Our target was a flavin reductase from Arthrobacter, an enzyme that reduces flavin cofactors.

Here is its sequence: MEITGPLESQQFSPQEPSQDDIDEYRRLSAEQAAGVAVVSTVWKGRDYAATVSAYLSVSYDPPTMLVSLYEGSRIAQAVAASGQWALTILTTDQRRQANWLASPGTPVEGLLAQVPFRRGPATGCAVLDGGLAYFEAATTAVHEAATHLLVVGEVVSMGSDAQWHPGISPLLHYAGDYRSLKAQ

And here is our starting point, a 70-residue minibinder: MSKKEQYKEYLDEKFGEGAQDEFIESGMSQRILEFVKENNLDMTTEDIFDLFDSVAEYAKENGLDPFDIQ

The site centred on a helical stretch of the target carrying R96, N99 and W100. It continued through the loop from S103 to G110 toward Q114, and took in strand residues such as T51, L69 and H173. The binder faced it with helices 3 and 4 and its C-terminal tail. Nothing here was measured; every structure and outcome is a prediction.

## Design 1

We began with S29I + Q70F. The binder's S29 had hydrogen-bonded to target W100 and S103, while its Q70 rested against target H148. Carrying these changes, the binder was predicted to bind far more weakly than the starting design, our current lead. It could not be placed reliably. Losing the serine hydroxyl may have mattered, but neither change was tested alone.

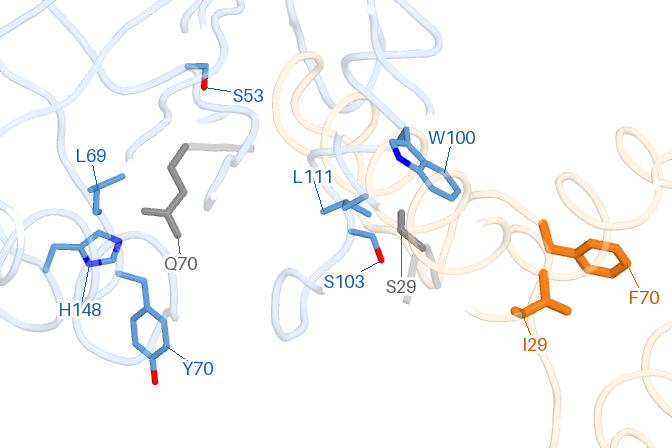
S29I + Q70F overlaid on the earlier pose near target W100, S103 and H148, with old side chains gray, new ones orange and target residues blue. In every panel, a dashed line is a polar contact in that particular model; only those that persist from model to model count as bonds in the text.

## Design 2

Next came I32Y + D50N. The binder's I32 had no consistent target contact, and its D50 formed a salt bridge with target R96. Predicted binding was far weaker than the current lead's, with no trustworthy pose. The lost charge or the bulky tyrosine could have been responsible.

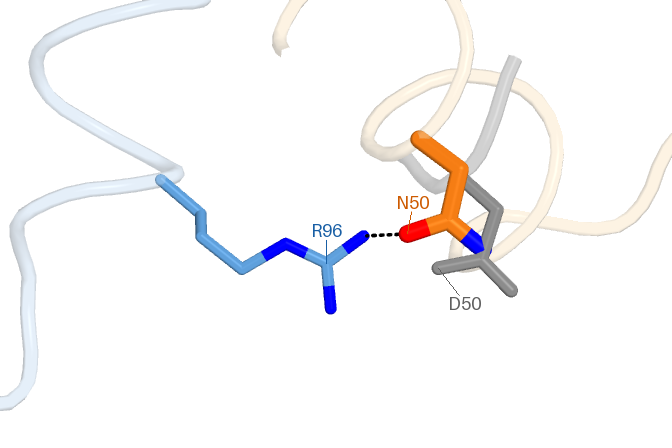
D50N beside target R96.

## Design 3

In F49I + F67R, the first phenylalanine had packed against target R96, W100 and Q114, and the second against target N99. The variant probably bound far worse, according to the prediction. Its position was unresolved, although the loss of aromatic packing is a plausible cause.

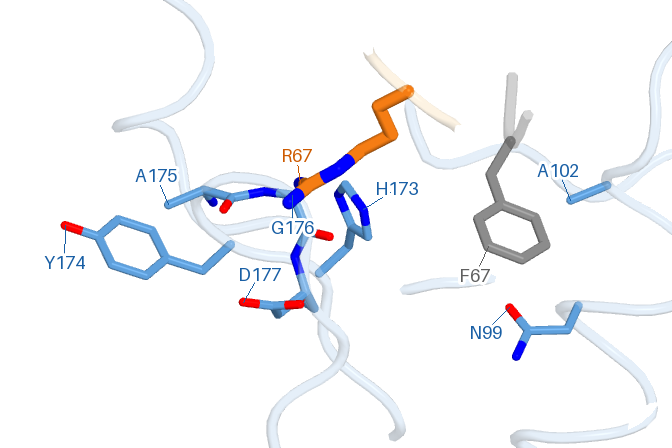
F67R overlaid on the earlier pose near target N99, A102 and D177.

## Design 4

F49V changed only the binder residue lying against target R96, W100 and Q114. When it was introduced, predicted binding was greatly weakened, and no dependable pose emerged. Here we could assign the loss to one position: valine was presumably too short to cover the surface that the ring had covered.

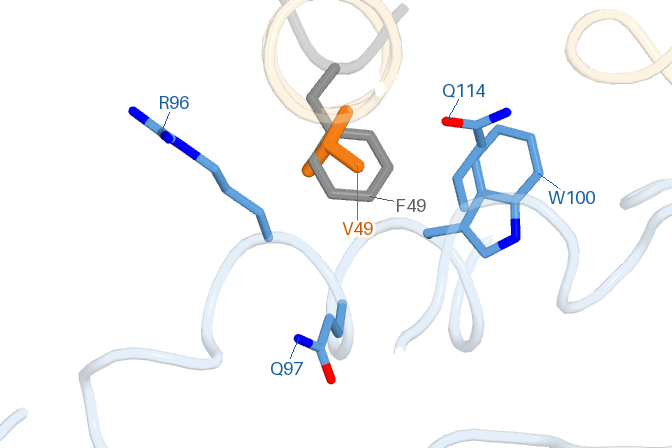
F49V among target R96, W100 and Q114.

## Design 5

M28D + F49H replaced that same ring along with binder M28, whose backbone had hydrogen-bonded to target S103. With this pair, the modelled interaction was weaker than the current lead's. The new contacts were uncertain, but both changes traded hydrophobic side chains for polar ones, perhaps at a cost in packing.

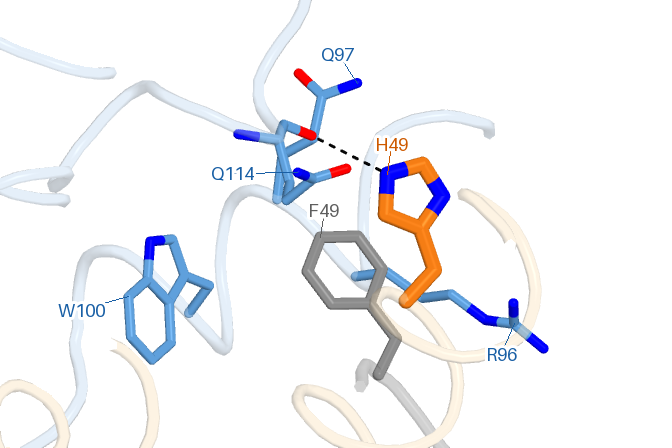
F49H among target R96, W100 and Q114.

## Design 6

Before L33V + D50P, the leucine had leaned on target W100 and G110, and the aspartate had paired with target R96. This variant's computed binding was much weaker, and its placement unclear. Proline removed a charge and may have distorted helix 4, while valine may have fallen short of the tryptophan.

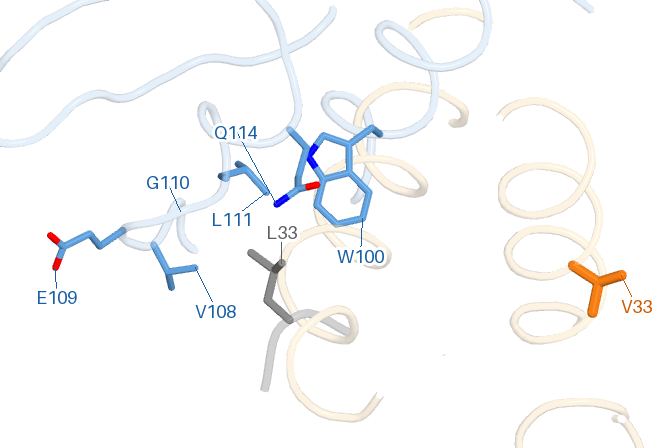
L33V overlaid on the earlier pose near target W100 and G110.

## Design 7

I48V + D53I altered an isoleucine touching target W100 and an aspartate salt-bridged to target R96. The variant was expected to bind far worse. Without a reliable pose, we could only suspect thinner packing, the missing charge, or both.

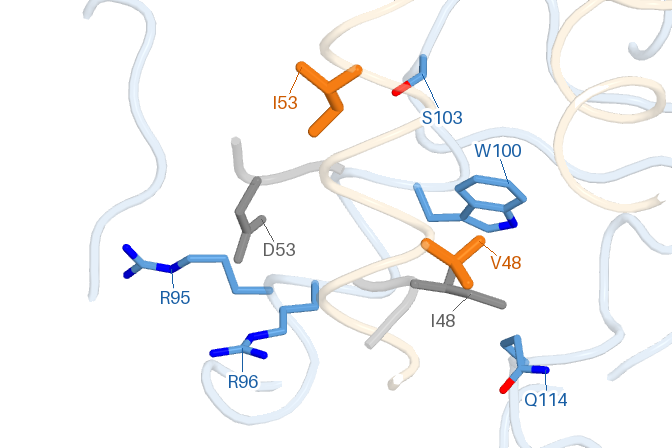
I48V + D53I near target R96 and W100.

## Design 8

T45D replaced a threonine that had packed against target Q114 and hydrogen-bonded to it. When this change entered the current lead, predicted binding was weakened, and the pose was uncertain. A charged aspartate, lacking threonine's hydroxyl and methyl groups, may have suited the glutamine less well.

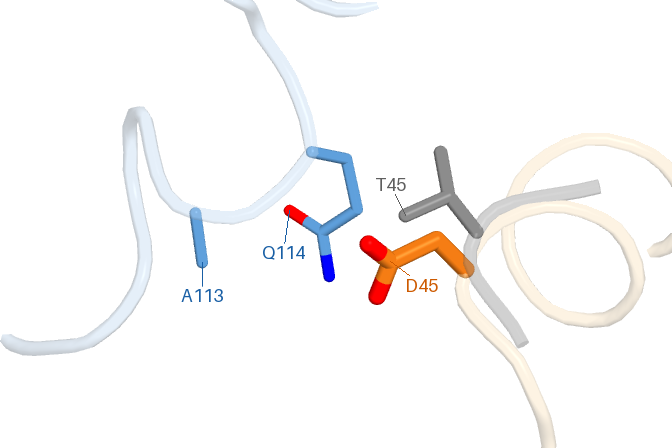
T45D beside target A113 and Q114.

## Design 9

Still working from the starting design, we came to F52H + D68K. The binder's F52 had lain against target N99, W100 and S103, while its D68 only grazed target A102. Carrying both changes, the binder formed a far stronger predicted interaction and became the current lead.

Its H52 still packed against target N99 and W100. New backbone hydrogen bonds joined binder K68 to target A102 and binder G27 to target P104, and binder Q70 engaged target L69 and Y70. The binder gave up S29's hydrogen bond to target W100 and K60's salt bridge to target D177. A better-seated tail may explain the gain, though neither change could be credited alone.

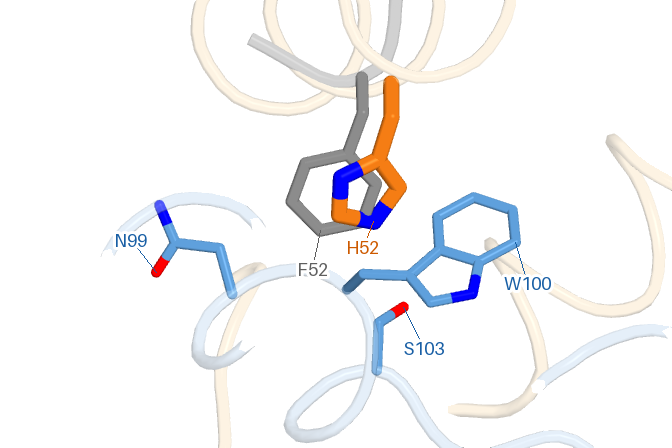
F52H beside target N99, W100 and S103.

## Design 10

L33F + F49S changed two binder residues that had both packed against target W100. Predicted binding was far weaker than that of the new lead, and the binder found no convincing position. Serine probably left a gap where the ring had been, and the larger residue at 33 may have crowded its neighbours.

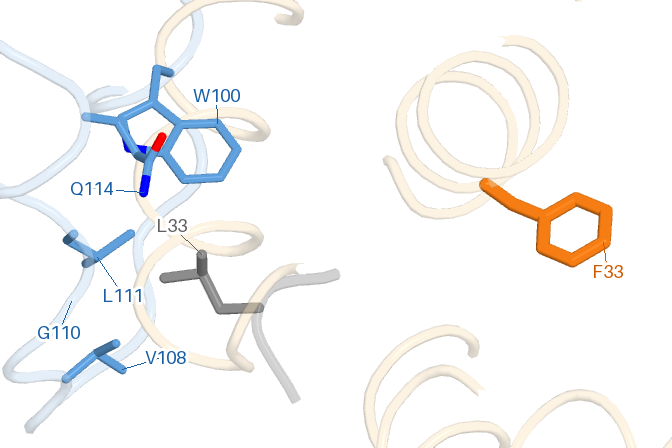
L33F overlaid on the earlier pose near target W100 and L111.

## Design 11

S26E replaced a serine in helix 2 that had just brushed target P104. The prediction was that this variant bound better, and it became the current lead. The glutamate also only brushed that proline, so the contacts did not explain the gain.

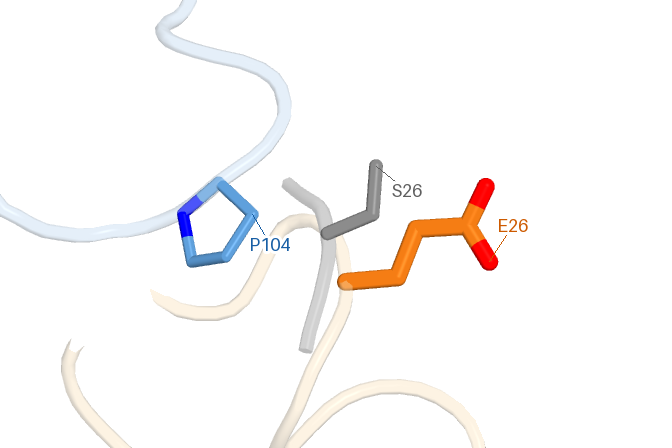
S26E near target P104.

## Design 12

For M28G + F49Y, the methionine had lightly touched target S103 and P104, and the phenylalanine sat against target R96, W100 and Q114. With the pair introduced, modelled binding was weakened. The tyrosine kept those partners, reached target Q97 and hydrogen-bonded to the backbone of target Q114, but binder G27 lost its bond to target P104. The new glycine, only skimming target S103, may have loosened the start of helix 3.

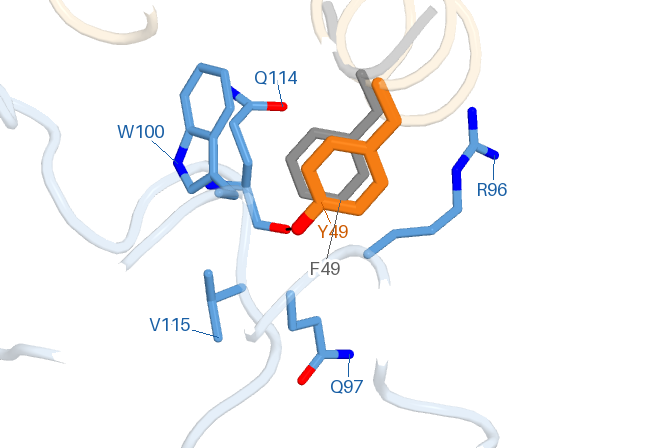
F49Y among target R96, Q97, W100 and Q114.

## Design 13

F49H + Q70H changed the ring beside target W100 and the terminal glutamine, which had touched target L69 and hydrogen-bonded to the target backbone at T51, S53, A54 and Y70. The resulting interaction was predicted to be weaker than the current lead's.

Binder H49 gained a hydrogen bond to target Q114's backbone, but lost its packing there and its backbone bond to target R96. Binder H70 packed against target V52, L69 and Y70, but no longer hydrogen-bonded to that tyrosine. Either exchange could have been unfavorable.

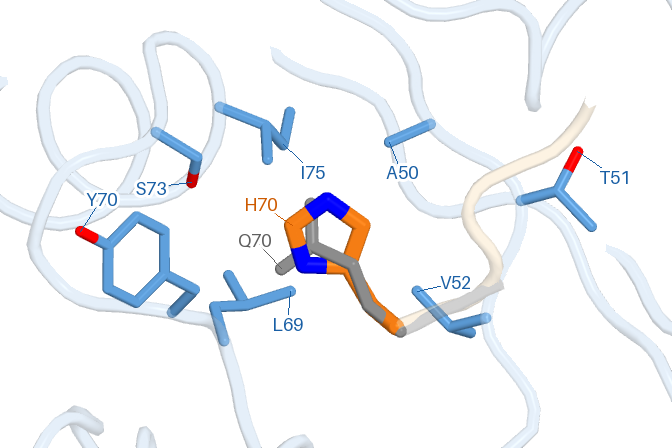
Q70H near target T51, V52, L69 and Y70.

## Design 14

Q30H replaced a glutamine that, in the current lead, rested on target P107. Its computed binding was on par with the lead's, and it was not kept. The histidine made only glancing contact with target T106 and L111, while binder S29 and L33 settled against that leucine and binder M28 hydrogen-bonded to target S103. The gains and losses may have balanced.

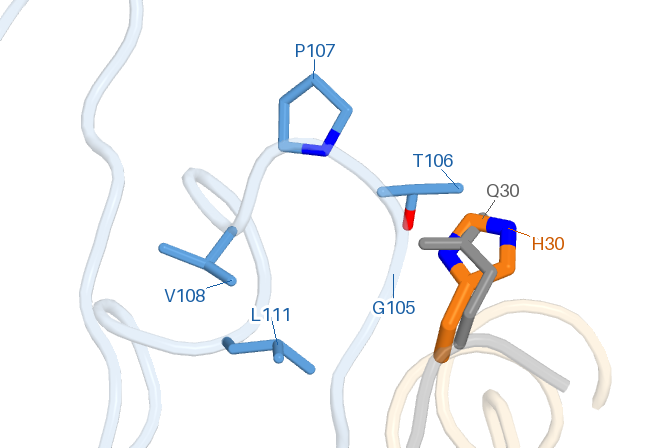
Q30H near target T106, P107 and L111.

## Design 15

In G27L + E46D, the glycine had shared a backbone hydrogen bond with target P104, and the glutamate had scarcely reached target R96. The variant probably bound worse, by the prediction. The leucine lost that bond and only grazed target T106, while the aspartate's contact stayed marginal. The binder's loop may have needed a backbone shape that glycine adopts easily, though the paired change left this unproven.

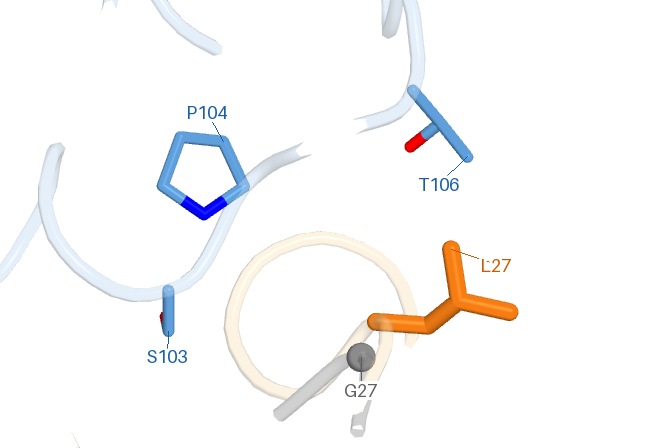
G27L near target S103, P104 and T106.

## Design 16

F23K + D65E changed residues in helix 2 and the tail loop, neither in regular contact with the target. When they were introduced, predicted binding improved, and this design became the current lead. Neither new side chain engaged the target. However, binder E46 gained a salt bridge to target R96 and binder M28 a backbone hydrogen bond to target S103, while binder G27 lost its bond to target P104. The benefit seemed indirect, perhaps a small shift in how the binder sat.

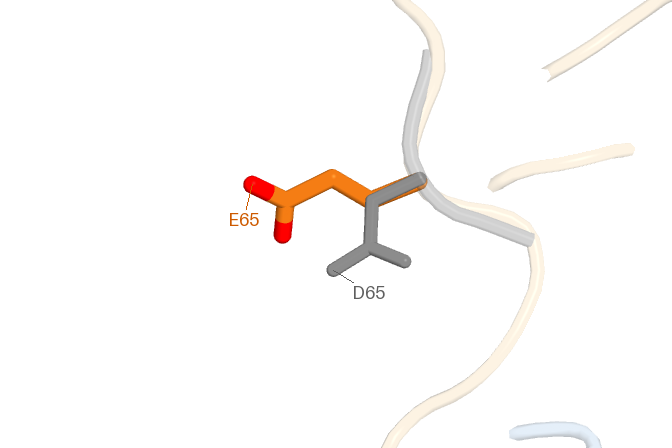
D65E, with no target residue close enough to be drawn.

## Design 17

Before F67M + K68Y, the phenylalanine had packed against target N99 and A102, and the lysine had touched target P104 and shared a backbone hydrogen bond with target A102. Carrying these changes, the binder had a weaker predicted interaction. All those contacts survived, and binder S29 and Q70 added packing against target L111 and V52, respectively. The contacts offered no explanation for the decline.

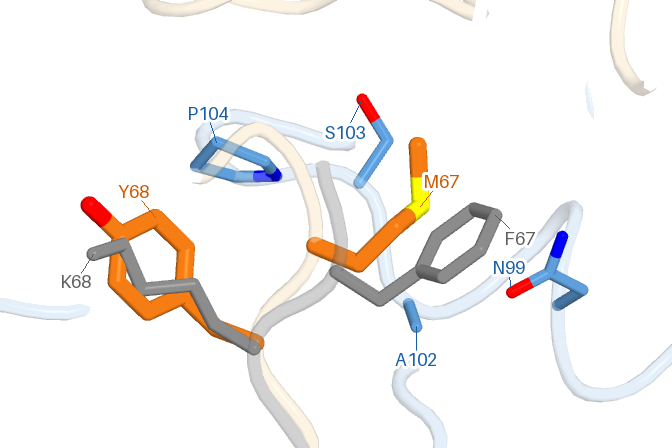
F67M + K68Y near target N99, A102 and P104.

## Design 18

H52F + K68G restored phenylalanine where histidine had met target N99 and W100, and removed the lysine side chain lying against target P104. This variant's predicted binding was weaker than the current lead's. The phenylalanine kept the histidine's partners, and the glycine kept the backbone bond to target A102. But the packing against target P104 vanished, as did binder I69's contact with target S53. A more flexible tail, the loss of histidine, or both may have been the cause.

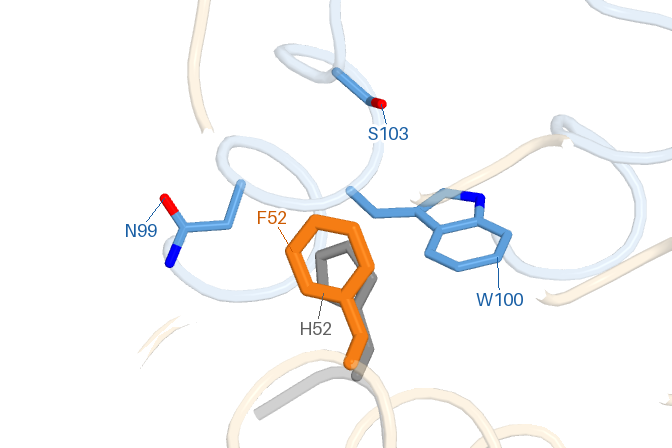
H52F beside target N99, W100 and S103.

## What the predictions favored

The best design overall was design 16, carrying F23K + S26E + F52H + D65E + D68K. It was predicted to bind far better than the starting design, with a confidently modelled interface.

Here is its sequence: MSKKEQYKEYLDEKFGEGAQDEKIEEGMSQRILEFVKENNLDMTTEDIFDLHDSVAEYAKENGLEPFKIQ

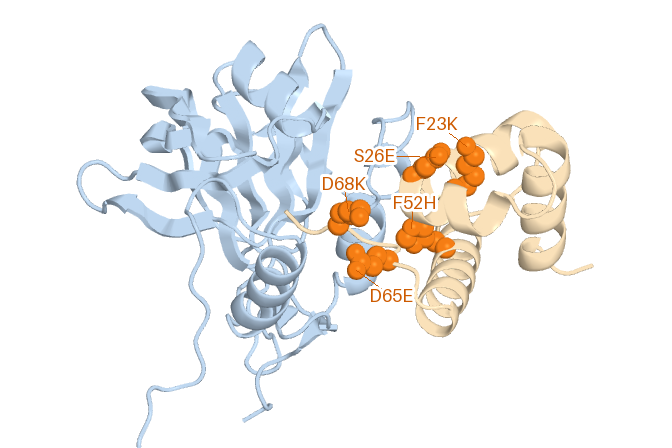
The final complex, with the target pale blue, the binder pale orange and side chains that differ from the start as orange spheres.

So what did this target want? Around its W100, the predictions favored hydrophobic packing from binder L33, I48 and F49, with small hydroxyl side chains at binder S29 and T45 hydrogen-bonding to target W100 and Q114, respectively. Facing target R96, they favored the binder's acidic E46, D50 and D53. Single changes supported F49 and T45, while the others rested on contacts and paired changes.

They also favored binder H52 together with K68, and a tail in which F67 and I69 supplied hydrophobic packing while K68 and Q70 hydrogen-bonded to the target backbone. Binder E26, and K23 paired with E65, helped with little or no direct contact.

As for what to avoid, every design that replaced binder F49 had weaker predicted binding, most severely when the replacement was not aromatic. The predictions also went against aspartate at binder position 45 and, in paired changes, against removing the acids at 50 or 53, replacing G27, or putting glycine at 28 or 68.